The target is an ArsR family transcriptional regulator from Chloroflexota, and the sequence shown may be a single domain of it. The site is a mostly helical surface, bordered by strands and loops, where hydrophobic, polar and charged side chains lie close together.

Target sequence: MPIYEYRQVNMRDLIKVFKALSDENRLRILNLLLLRECCVCEVVQVLGISQTRVSRSLSQLYDAGLLDRRSEGLWNIYTLSSHLTDDYRNLIVKAVEQALSNNPIAVNDRKQLAQSKRLCPSAAGIKAAQFNPANSSCS

The binder is an antibody Fv, starting as: VH: QVQLVQSGAEVKKPGASVKVSCKAFGYTFTGYGMHWVRQAPGQGLEWVGWIHPKFDVTKYAQKFQGRVTMTRDTSISTAYMELSRLRSDDTAVYYCARIIAPFNKSILAVWGQGTMVTVSS VL: DIQMTQSPSSVSASVGDRVTIACRASQDIRDKLNWYQQRPGKAPQLLIYAADKLQSGVPSRFSGSGSGTDFTLTINSLQPEDFATYYCQQDYSYPLTFGGGTKLEIK

Predicted starting complex, target first:
């Protein structure tokens, strides 16, 4: 693989990336997004922490330039940033992927993600309905 | 030299299955997602799905869900796409395409030469 | 699904001309737009990614612009090898979708 030439890196931006990755939950979230895009609810199901903490963690990774996000109906969907192609962040993410490849927590999280489902927002405190991907609806 | 080499043309009857292979050369196969895109004669490009060869995670276009299976054999750096219950409108050239860089899931930088699949009675 | 509409469907031009091809998305896709060239009988080749970034090895006469819903591929100083069909493709959300193509014919 040829080495890509990188643009001049702002020291403050580089520090922001390392700060974003200096947290167990944010590393676990990055590990999940290596597999596929996720909504907040899928990440909550895997990590088992509050939605507020998951959303904050996703925002910190987004603000560091590691993630993209979009809205699809009722959900915010996060994925790894498409701008990593010519960016030094690609190498940092690759190092995390390699370091976590056989990590027991990371391995289990990947298995748990395969069993997770998009959940619809609760109405009036009632148990969340399952997302139906066939017609993009809540039941 | 980064290259994707696909299996040869196939002629099938309606109702049959086809399995197209895509062998990767010149890069770490498990580091890059692989997409499948088809093109009917005289038509545009249509996305079929993708596979992450390291994690064996797949996503398929809805119209192929239930008929397509994407797999890989990491020991020989080869991705596969199998399409079942073939119809005449599945006649197309099927391409494998590798993403531009690790973690860039949808920019298709390296393409195989294509495999013609013809479905006729 | 995000629908991608290309215009024109075909264009004829002479060597040396400047050619502009448009692509419109059915919703805001930010800069998640890629351009491909497909020569007759060949696989597509990536030209532009992220709306305006030139793929390695692609001549500088190719450029891309736009964001949101409206995107443009420009070929400056058209060369004989540019006879091909051009496709845009969004990578904002699954399923990935392509424009219908623009066939560039050289007079």
């Amino acid at each position: 693989m040829p080495i890509y030439e990188y643009r001049q890196v702002n020291m403050r931006d580089l520090i922001k990336v390392f700060k974003a990755l200096s947290d167990e939950n944010r590393l676990r979230i990055l590990n999940l997004l290596l597999l596929r895009e996720c909504c907040v609810c899928e990440v909550v199901q895997v990590l088992g922490i509050s939605q507020t903490r998951v959303s904050r963690s996703l925002s910190q990774l987004y603000d560091a330039g590691l993630l993209d996000r979009r809205s699809e109906g009722l959900w915010n969907i996060y994925t790894l940033s498409s701008h990593l192609t010519d960016d030094y962040r690609n190498l940092i993410v690759k190092a995390v992927e390699q370091a976590l490849s056989n990590n027991p927590i990371a391995v289990n999280d990947r298995k748990q993600l395969a069993q997770s489902k998009r959940l619809c927002p609760s109405a009036a405190g009632i148990k969340a309905a399952q997302f139906n991907p066939a017609n993009s609806s809540c039941s | 030299q980064v290259q994707l080499v696909q299996s040869g043309a196939e002629v099938k009857k309606p109702g049959a299955s086809v399995k197209v292979s895509c062998k990767a050369f010149g890069y770490t196969f498990t580091g890059y997602g692989m997409h499948w895109v088809r093109q009917a004669p005289g038509q545009g490009l249509e996305w079929v799905g993708w596979i992450h060869p390291k994690f064996d995670v797949t996503k398929y276009a809805q119209k192929f869900q239930g008929r397509v299976t994407m797999t890989r054999d990491t020991s020989i750096s080869t991705a596969y796409m199998e399409l079942s219950r073939l119809r005449s409108d599945d006649t197309a050239v099927y391409y494998c395409a590798r993403i531009i860089a690790p973690f860039n899931k949808s920019i298709l930088a390296v393409w195989g030469q294509g495999t013609m699949v013809t479905v006729s009675s | 699904d995000i629908q991608m509409t290309q215009s024109p469907s075909s264009v004829s031009a002479s060597v040396g001309d400047r050619v502009t091809i448009a692509c419109r998305a059915s919703q805001d896709i930010r800069d998640k737009l890629n351009w491909y060239q497909q020569r007759p009988g060949k696989a597509p080749q990536l030209l532009i990614y992220a709306a305006d970034k030139l793929q390695s090895g692609v001549p500088s006469r190719f450029s891309g612009s736009g964001s949101g819903t409206d995107f443009t591929l420009t070929i400056n100083s058209l060369q004989p090898e540019d006879f091909a069909t051009y496709y845009c493709q969004q990578d904002y959300s699954y399923p990935l979708t392509f424009g219908g193509g623009t066939k560039l014919e050289i007079k």

Residues are numbered sequentially along each chain, not by an antibody scheme. Nothing here has been assayed: every structure and every effect on binding is a model's prediction. Each mutant is made from, and compared with, the best design so far, called the incumbent.

What does heavy-chain Tyr32Leu do? This CDR-H1 tyrosine has no steady contact with the target. Predicted binding is much weaker, and the mutant cannot be placed on the target reliably. The contacts do not explain this, though the ring may support the antibody's own loops.

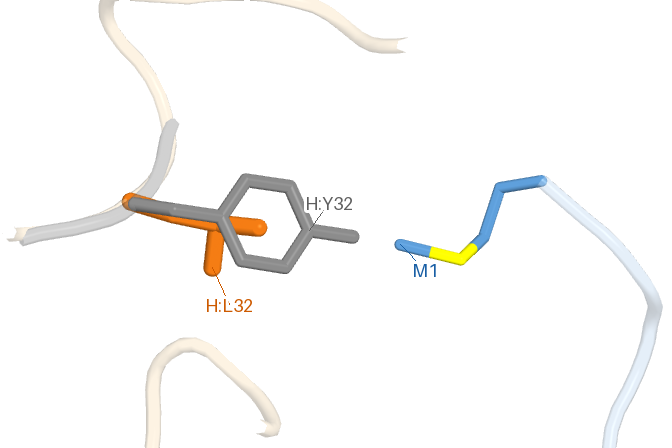
Heavy-chain Tyr32Leu is overlaid on the incumbent's pose near target Met1, with the old side chain gray, the new one orange and the target blue. These views use one predicted model apiece and draw its polar contacts as dashes; a bond that most other predictions lack is treated as absent in the text.

How does heavy-chain Ile100Thr fare? The isoleucine, in CDR-H3, rests against target Thr85. The mutant is far inferior by the score and has no dependable pose. Threonine is smaller and more polar, so it probably covers the methyl group of target Thr85 less well.

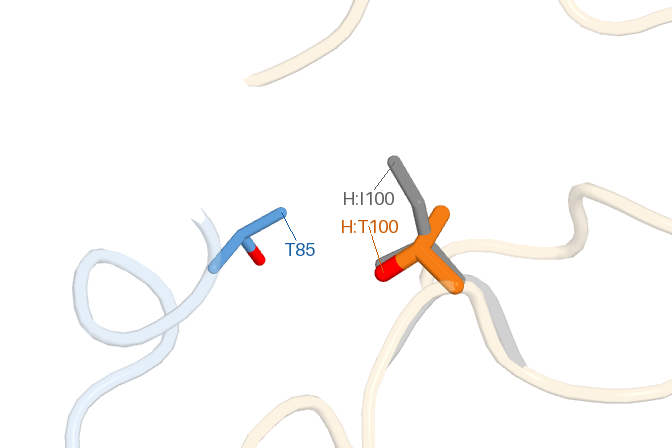
Heavy-chain Ile100Thr is overlaid on the incumbent's pose beside target Thr85.

What follows from heavy-chain Phe103Gly? This CDR-H3 ring lies among target Leu34, Leu80, Val93, Lys94 and Glu97. Predicted binding is greatly reduced, and the antibody's placement becomes uncertain. Glycine presumably leaves a largely hydrophobic patch uncovered and also loosens the loop.

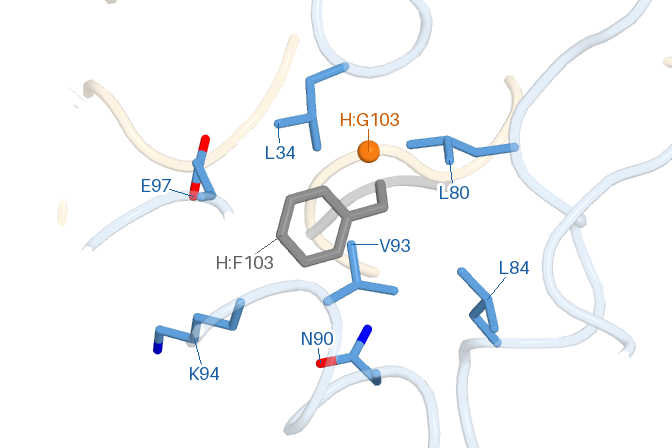
Heavy-chain Phe103Gly is overlaid on the incumbent's pose among target residues including Leu34, Leu80 and Val93.

What about heavy-chain Phe103Val, Asn104His and Ile107Asn together? Within CDR-H3, Phe103 occupies the patch just described, Asn104 hydrogen-bonds to target Thr85 and the backbone of target Ser82, and Ile107 makes no lasting target contact. Predicted binding is far weaker, with no trustworthy complex to inspect. Lost ring packing and disturbed hydrogen bonds are both plausible causes, but the changes cannot be separated here.

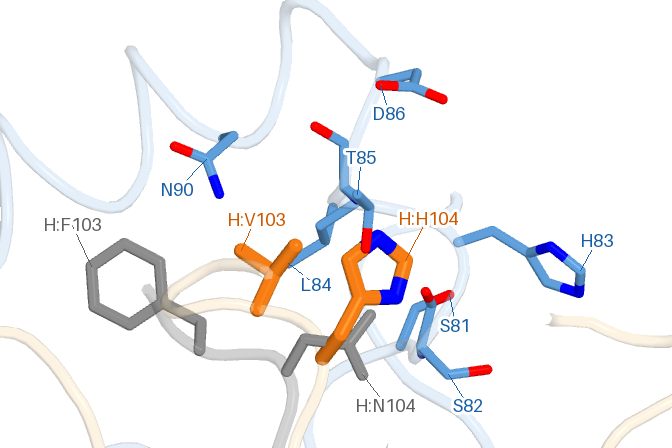
Heavy-chain Phe103Val and Asn104His are overlaid on the incumbent's pose near target Ser81 through Asp86 and Asn90.

How does heavy-chain Asn104Glu compare? The asparagine's amide supplies those hydrogen bonds to target Ser82 and Thr85. By the score this mutant is far inferior, and its pose is unresolved. Glutamate is longer, carries a negative charge and cannot donate a side-chain hydrogen bond, which suggests that this spot suits a compact, neutral amide.

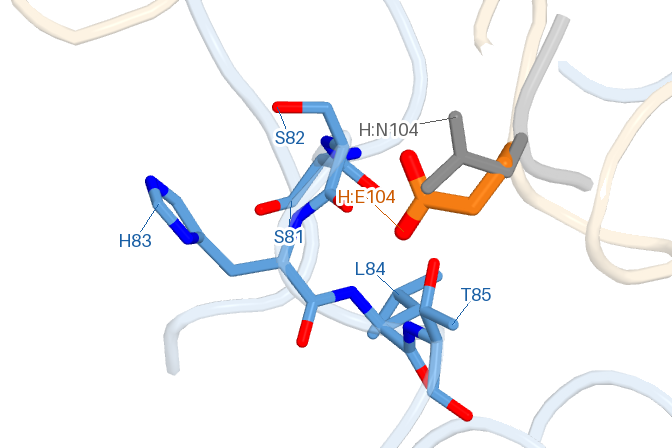
Heavy-chain Asn104Glu is overlaid on the incumbent's pose alongside target Ser81 through Thr85.

What is the effect of light-chain Tyr94Asn? This CDR-L3 tyrosine leans on target Glu37. Predicted binding is sharply reduced, and no reliable arrangement emerges. Asparagine may be too short to replace the ring's contact.

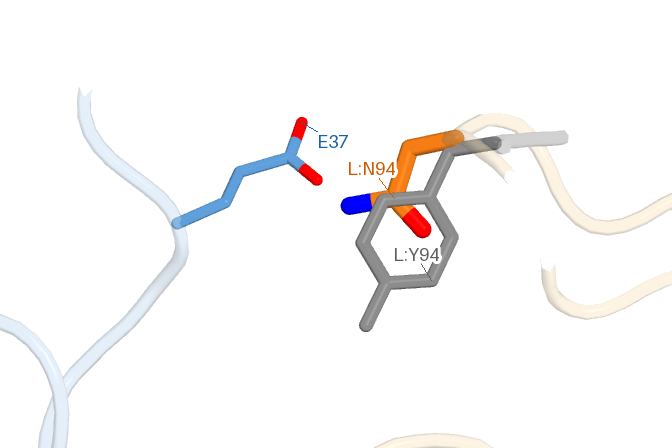
Light-chain Tyr94Asn appears with target Glu37.

Where does heavy-chain Phe103Met rank? The ring being replaced is again the one against target Leu34, Leu80, Val93, Lys94 and Glu97. The mutant is far inferior by the score and lacks a convincing pose. Methionine is hydrophobic but flexible, so, taken with glycine, it suggests that the patch needs the ring's bulk and flat shape.

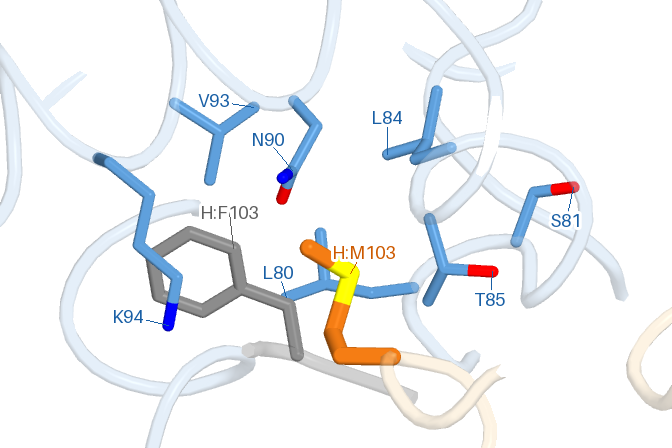
Heavy-chain Phe103Met is shown among target residues including Leu80, Val93 and Lys94.

What happens when heavy-chain Lys54Asn joins light-chain Asp31Arg and Tyr94Phe? The CDR-H2 lysine hydrogen-bonds to target Ser101, the CDR-L1 aspartate does so to target His83, and the tyrosine touches target Glu37. Predicted binding is much weaker, and the new contacts cannot be assigned. Each change alters a polar group, by shortening it, reversing its charge or removing a hydroxyl, and any of them could be responsible.

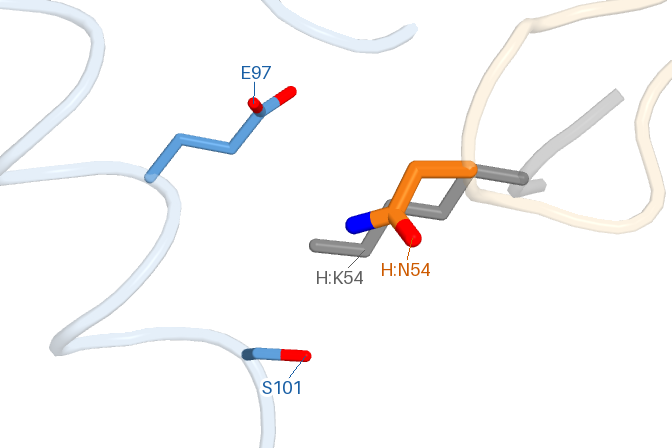
Heavy-chain Lys54Asn appears with target Glu97 and Ser101.

What does heavy-chain Ser106Lys do? This CDR-H3 serine has no steady contact with the target. Predicted binding is much stronger, and the mutant replaces the starting design as the incumbent. The lysine forms a salt bridge with target Glu37, although it also approaches the like-charged target Arg70. Nearby, heavy-chain Phe103 gains contact with target Leu84, and heavy-chain Lys105 gains a hydrogen bond to the backbone of target Leu35. The likely advantage is a long, positive side chain reaching an acid that serine cannot.

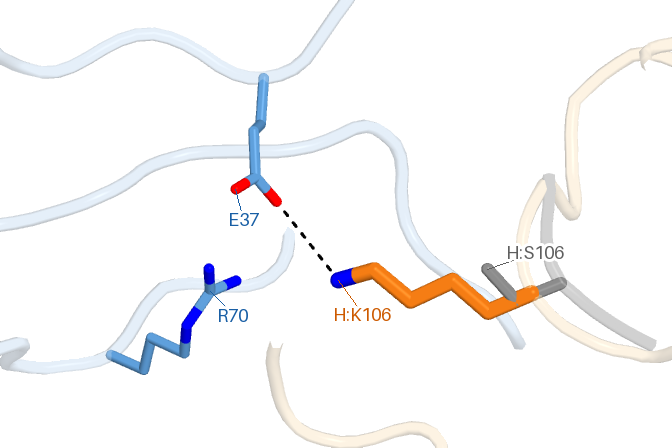
Heavy-chain Ser106Lys is shown with target Glu37 and Arg70.

How does heavy-chain Phe55Ile fare? In the incumbent, this CDR-H2 ring lies against target Leu35 and Arg110. Predicted binding is greatly reduced, leaving the pose in doubt. A branched aliphatic side chain probably cannot offer the leucine and arginine the broad face that a ring does.

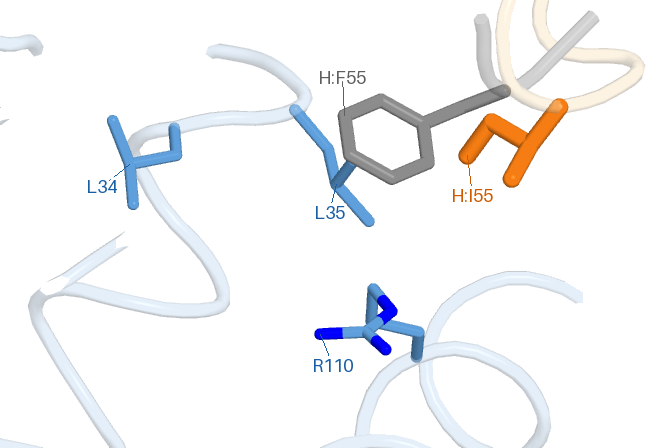
Heavy-chain Phe55Ile appears beside target Leu34, Leu35 and Arg110.

What comes of heavy-chain Val57Trp and Lys106Trp with light-chain Ser93Glu? The CDR-H2 valine touches target Leu35 and Arg36, the lysine pairs with target Glu37, and the CDR-L3 serine meets target Arg70. The combination is far inferior by the score, with no credible placement. It removes the charge needed for the salt bridge, and the tryptophans may crowd the interface, but no single change can be blamed.

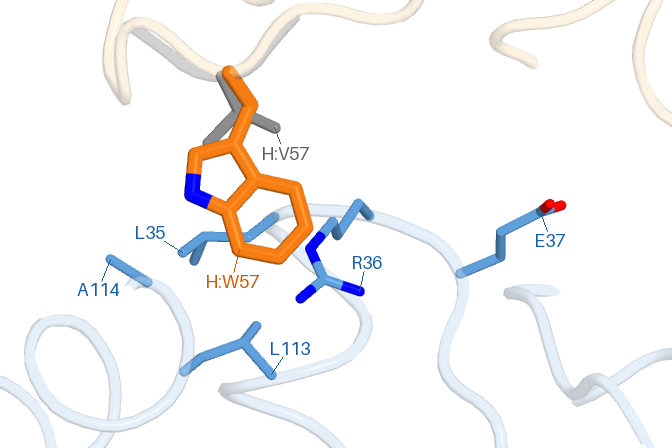
Heavy-chain Val57Trp is overlaid on the incumbent's pose near target residues including Leu35, Arg36 and Glu37.

What does heavy-chain Phe103Gly do with heavy-chain Lys106 present? The ring now touches target Leu84 as well as its earlier partners. Once more predicted binding is far weaker and the pose unsettled. The added salt bridge apparently cannot substitute for this hydrophobic packing.

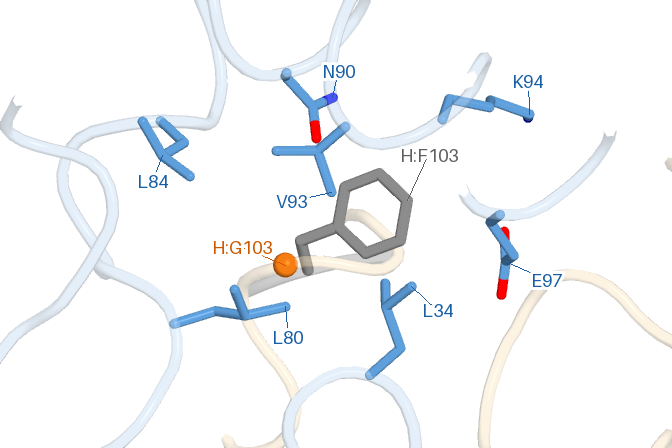
Heavy-chain Phe103Gly is shown among target residues including Leu34, Leu80, Leu84 and Val93.

How does heavy-chain Phe55Tyr compare? The phenylalanine contacts target Leu35 and Arg110. Predicted binding is improved, and this mutant becomes the incumbent. Tyrosine keeps those contacts, also touches target Leu34, and hydrogen-bonds to target Glu97. Heavy-chain Lys54 gains a salt bridge to that same glutamate, while heavy-chain Phe103 loses target Leu84 and heavy-chain Lys105 loses its bond to target Leu35. Set beside isoleucine, the result suggests that the ring maintains the packing while the hydroxyl adds a polar link.

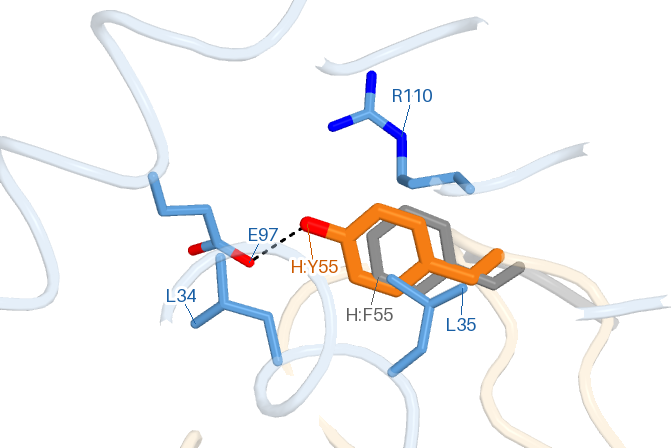
Heavy-chain Phe55Tyr appears with target Leu34, Leu35, Glu97 and Arg110.

What about heavy-chain Gly31Asp, Ile99Thr and Ile107Thr together? Neither the CDR-H1 glycine nor the CDR-H3 isoleucines contact the target consistently. The mutant is superior by the score, and all three changes pass into the incumbent. The aspartate forms a salt bridge with target Lys94, despite lying near the like-charged target Glu97, and the threonines make no steady target contact. Heavy-chain Ile100 regains contact with target Thr85, and heavy-chain Asn104 loses its bond to the backbone of target Ser82. The salt bridge is a plausible contributor, but the threonines could also act through the shape of the loop.

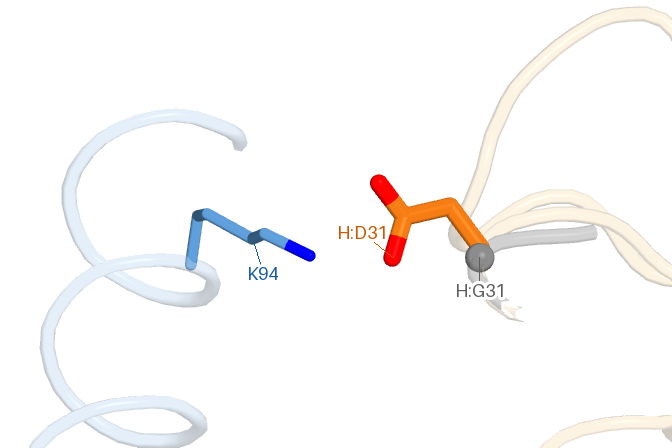
Heavy-chain Gly31Asp is shown with target Lys94.

What follows from heavy-chain Tyr55Gly and Asn104Tyr with light-chain Tyr94Glu? Heavy-chain Tyr55 touches target Leu34, Leu35 and Arg110 and hydrogen-bonds to target Glu97, the asparagine bonds to target Thr85, and the light-chain tyrosine rests on target Glu37. Predicted binding is much weaker, so the incumbent stays. The antibody shifts: the glycine has no steady contact, the new tyrosine only grazes target Glu37, Thr79 and Leu80, and the new glutamate sits near the negative charge of target Glu37. Heavy-chain His52 picks up target Leu34 and Leu35, while heavy-chain Lys105 trades the backbone of target Leu33 and Leu34 for that of Ser81. Lost packing and charge repulsion probably outweigh these gains, though each change's share is unknown.

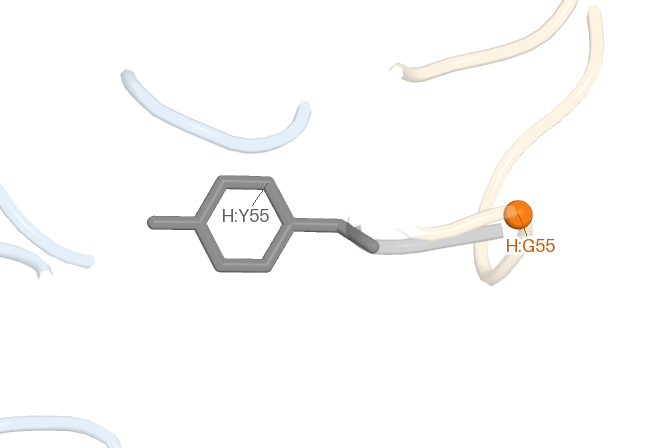
Heavy-chain Tyr55Gly is shown with the incumbent overlaid on the mutant's pose and no target residue near enough to draw.

The best design overall carries heavy-chain Gly31Asp, Phe55Tyr, Ile99Thr, Ser106Lys and Ile107Thr, with the light chain unaltered. Its predicted binding is far stronger than the starting design's, and its interface is modelled with confidence.

Its sequence is: VH: QVQLVQSGAEVKKPGASVKVSCKAFGYTFTDYGMHWVRQAPGQGLEWVGWIHPKYDVTKYAQKFQGRVTMTRDTSISTAYMELSRLRSDDTAVYYCARTIAPFNKKTLAVWGQGTMVTVSS VL: DIQMTQSPSSVSASVGDRVTIACRASQDIRDKLNWYQQRPGKAPQLLIYAADKLQSGVPSRFSGSGSGTDFTLTINSLQPEDFATYYCQQDYSYPLTFGGGTKLEIK

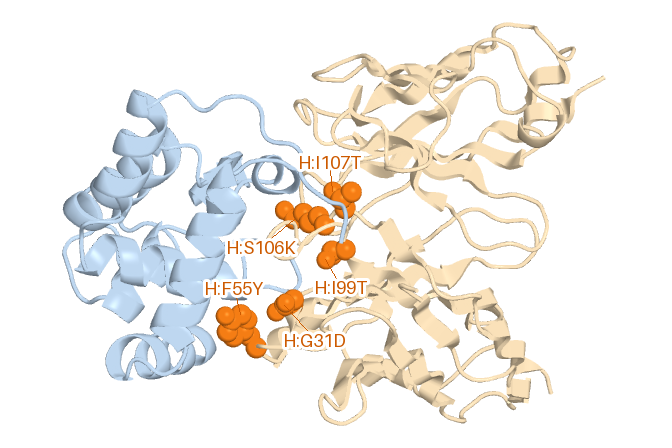
The whole final complex shows the target in pale blue, the binder in pale orange and the side chains that differ from the start as orange spheres.

For this target, the predictions favor aromatic side chains on the hydrophobic surface: heavy-chain Phe103 against target Leu34, Leu80 and Val93, and heavy-chain Tyr55 against target Leu35 and Arg110, with its hydroxyl within reach of Glu97. At target Thr85, they favor hydrophobic heavy-chain Ile100 and the small amide of heavy-chain Asn104. Tyrosine is preferred at light-chain position 94, and also at heavy-chain position 32, despite the lack of a steady target contact there.

Around this core they favor complementary charges, most clearly heavy-chain Lys106 opposite target Glu37. Heavy-chain Asp31 opposite target Lys94 fits the pattern, though it is tested only in combination. They disfavor replacing these aromatic rings with smaller or aliphatic side chains, putting threonine at heavy-chain position 100, or putting glutamate at heavy-chain position 104. Combined changes also suggest, less firmly, avoiding tryptophan at heavy-chain positions 57 and 106, and an acid facing target Glu37.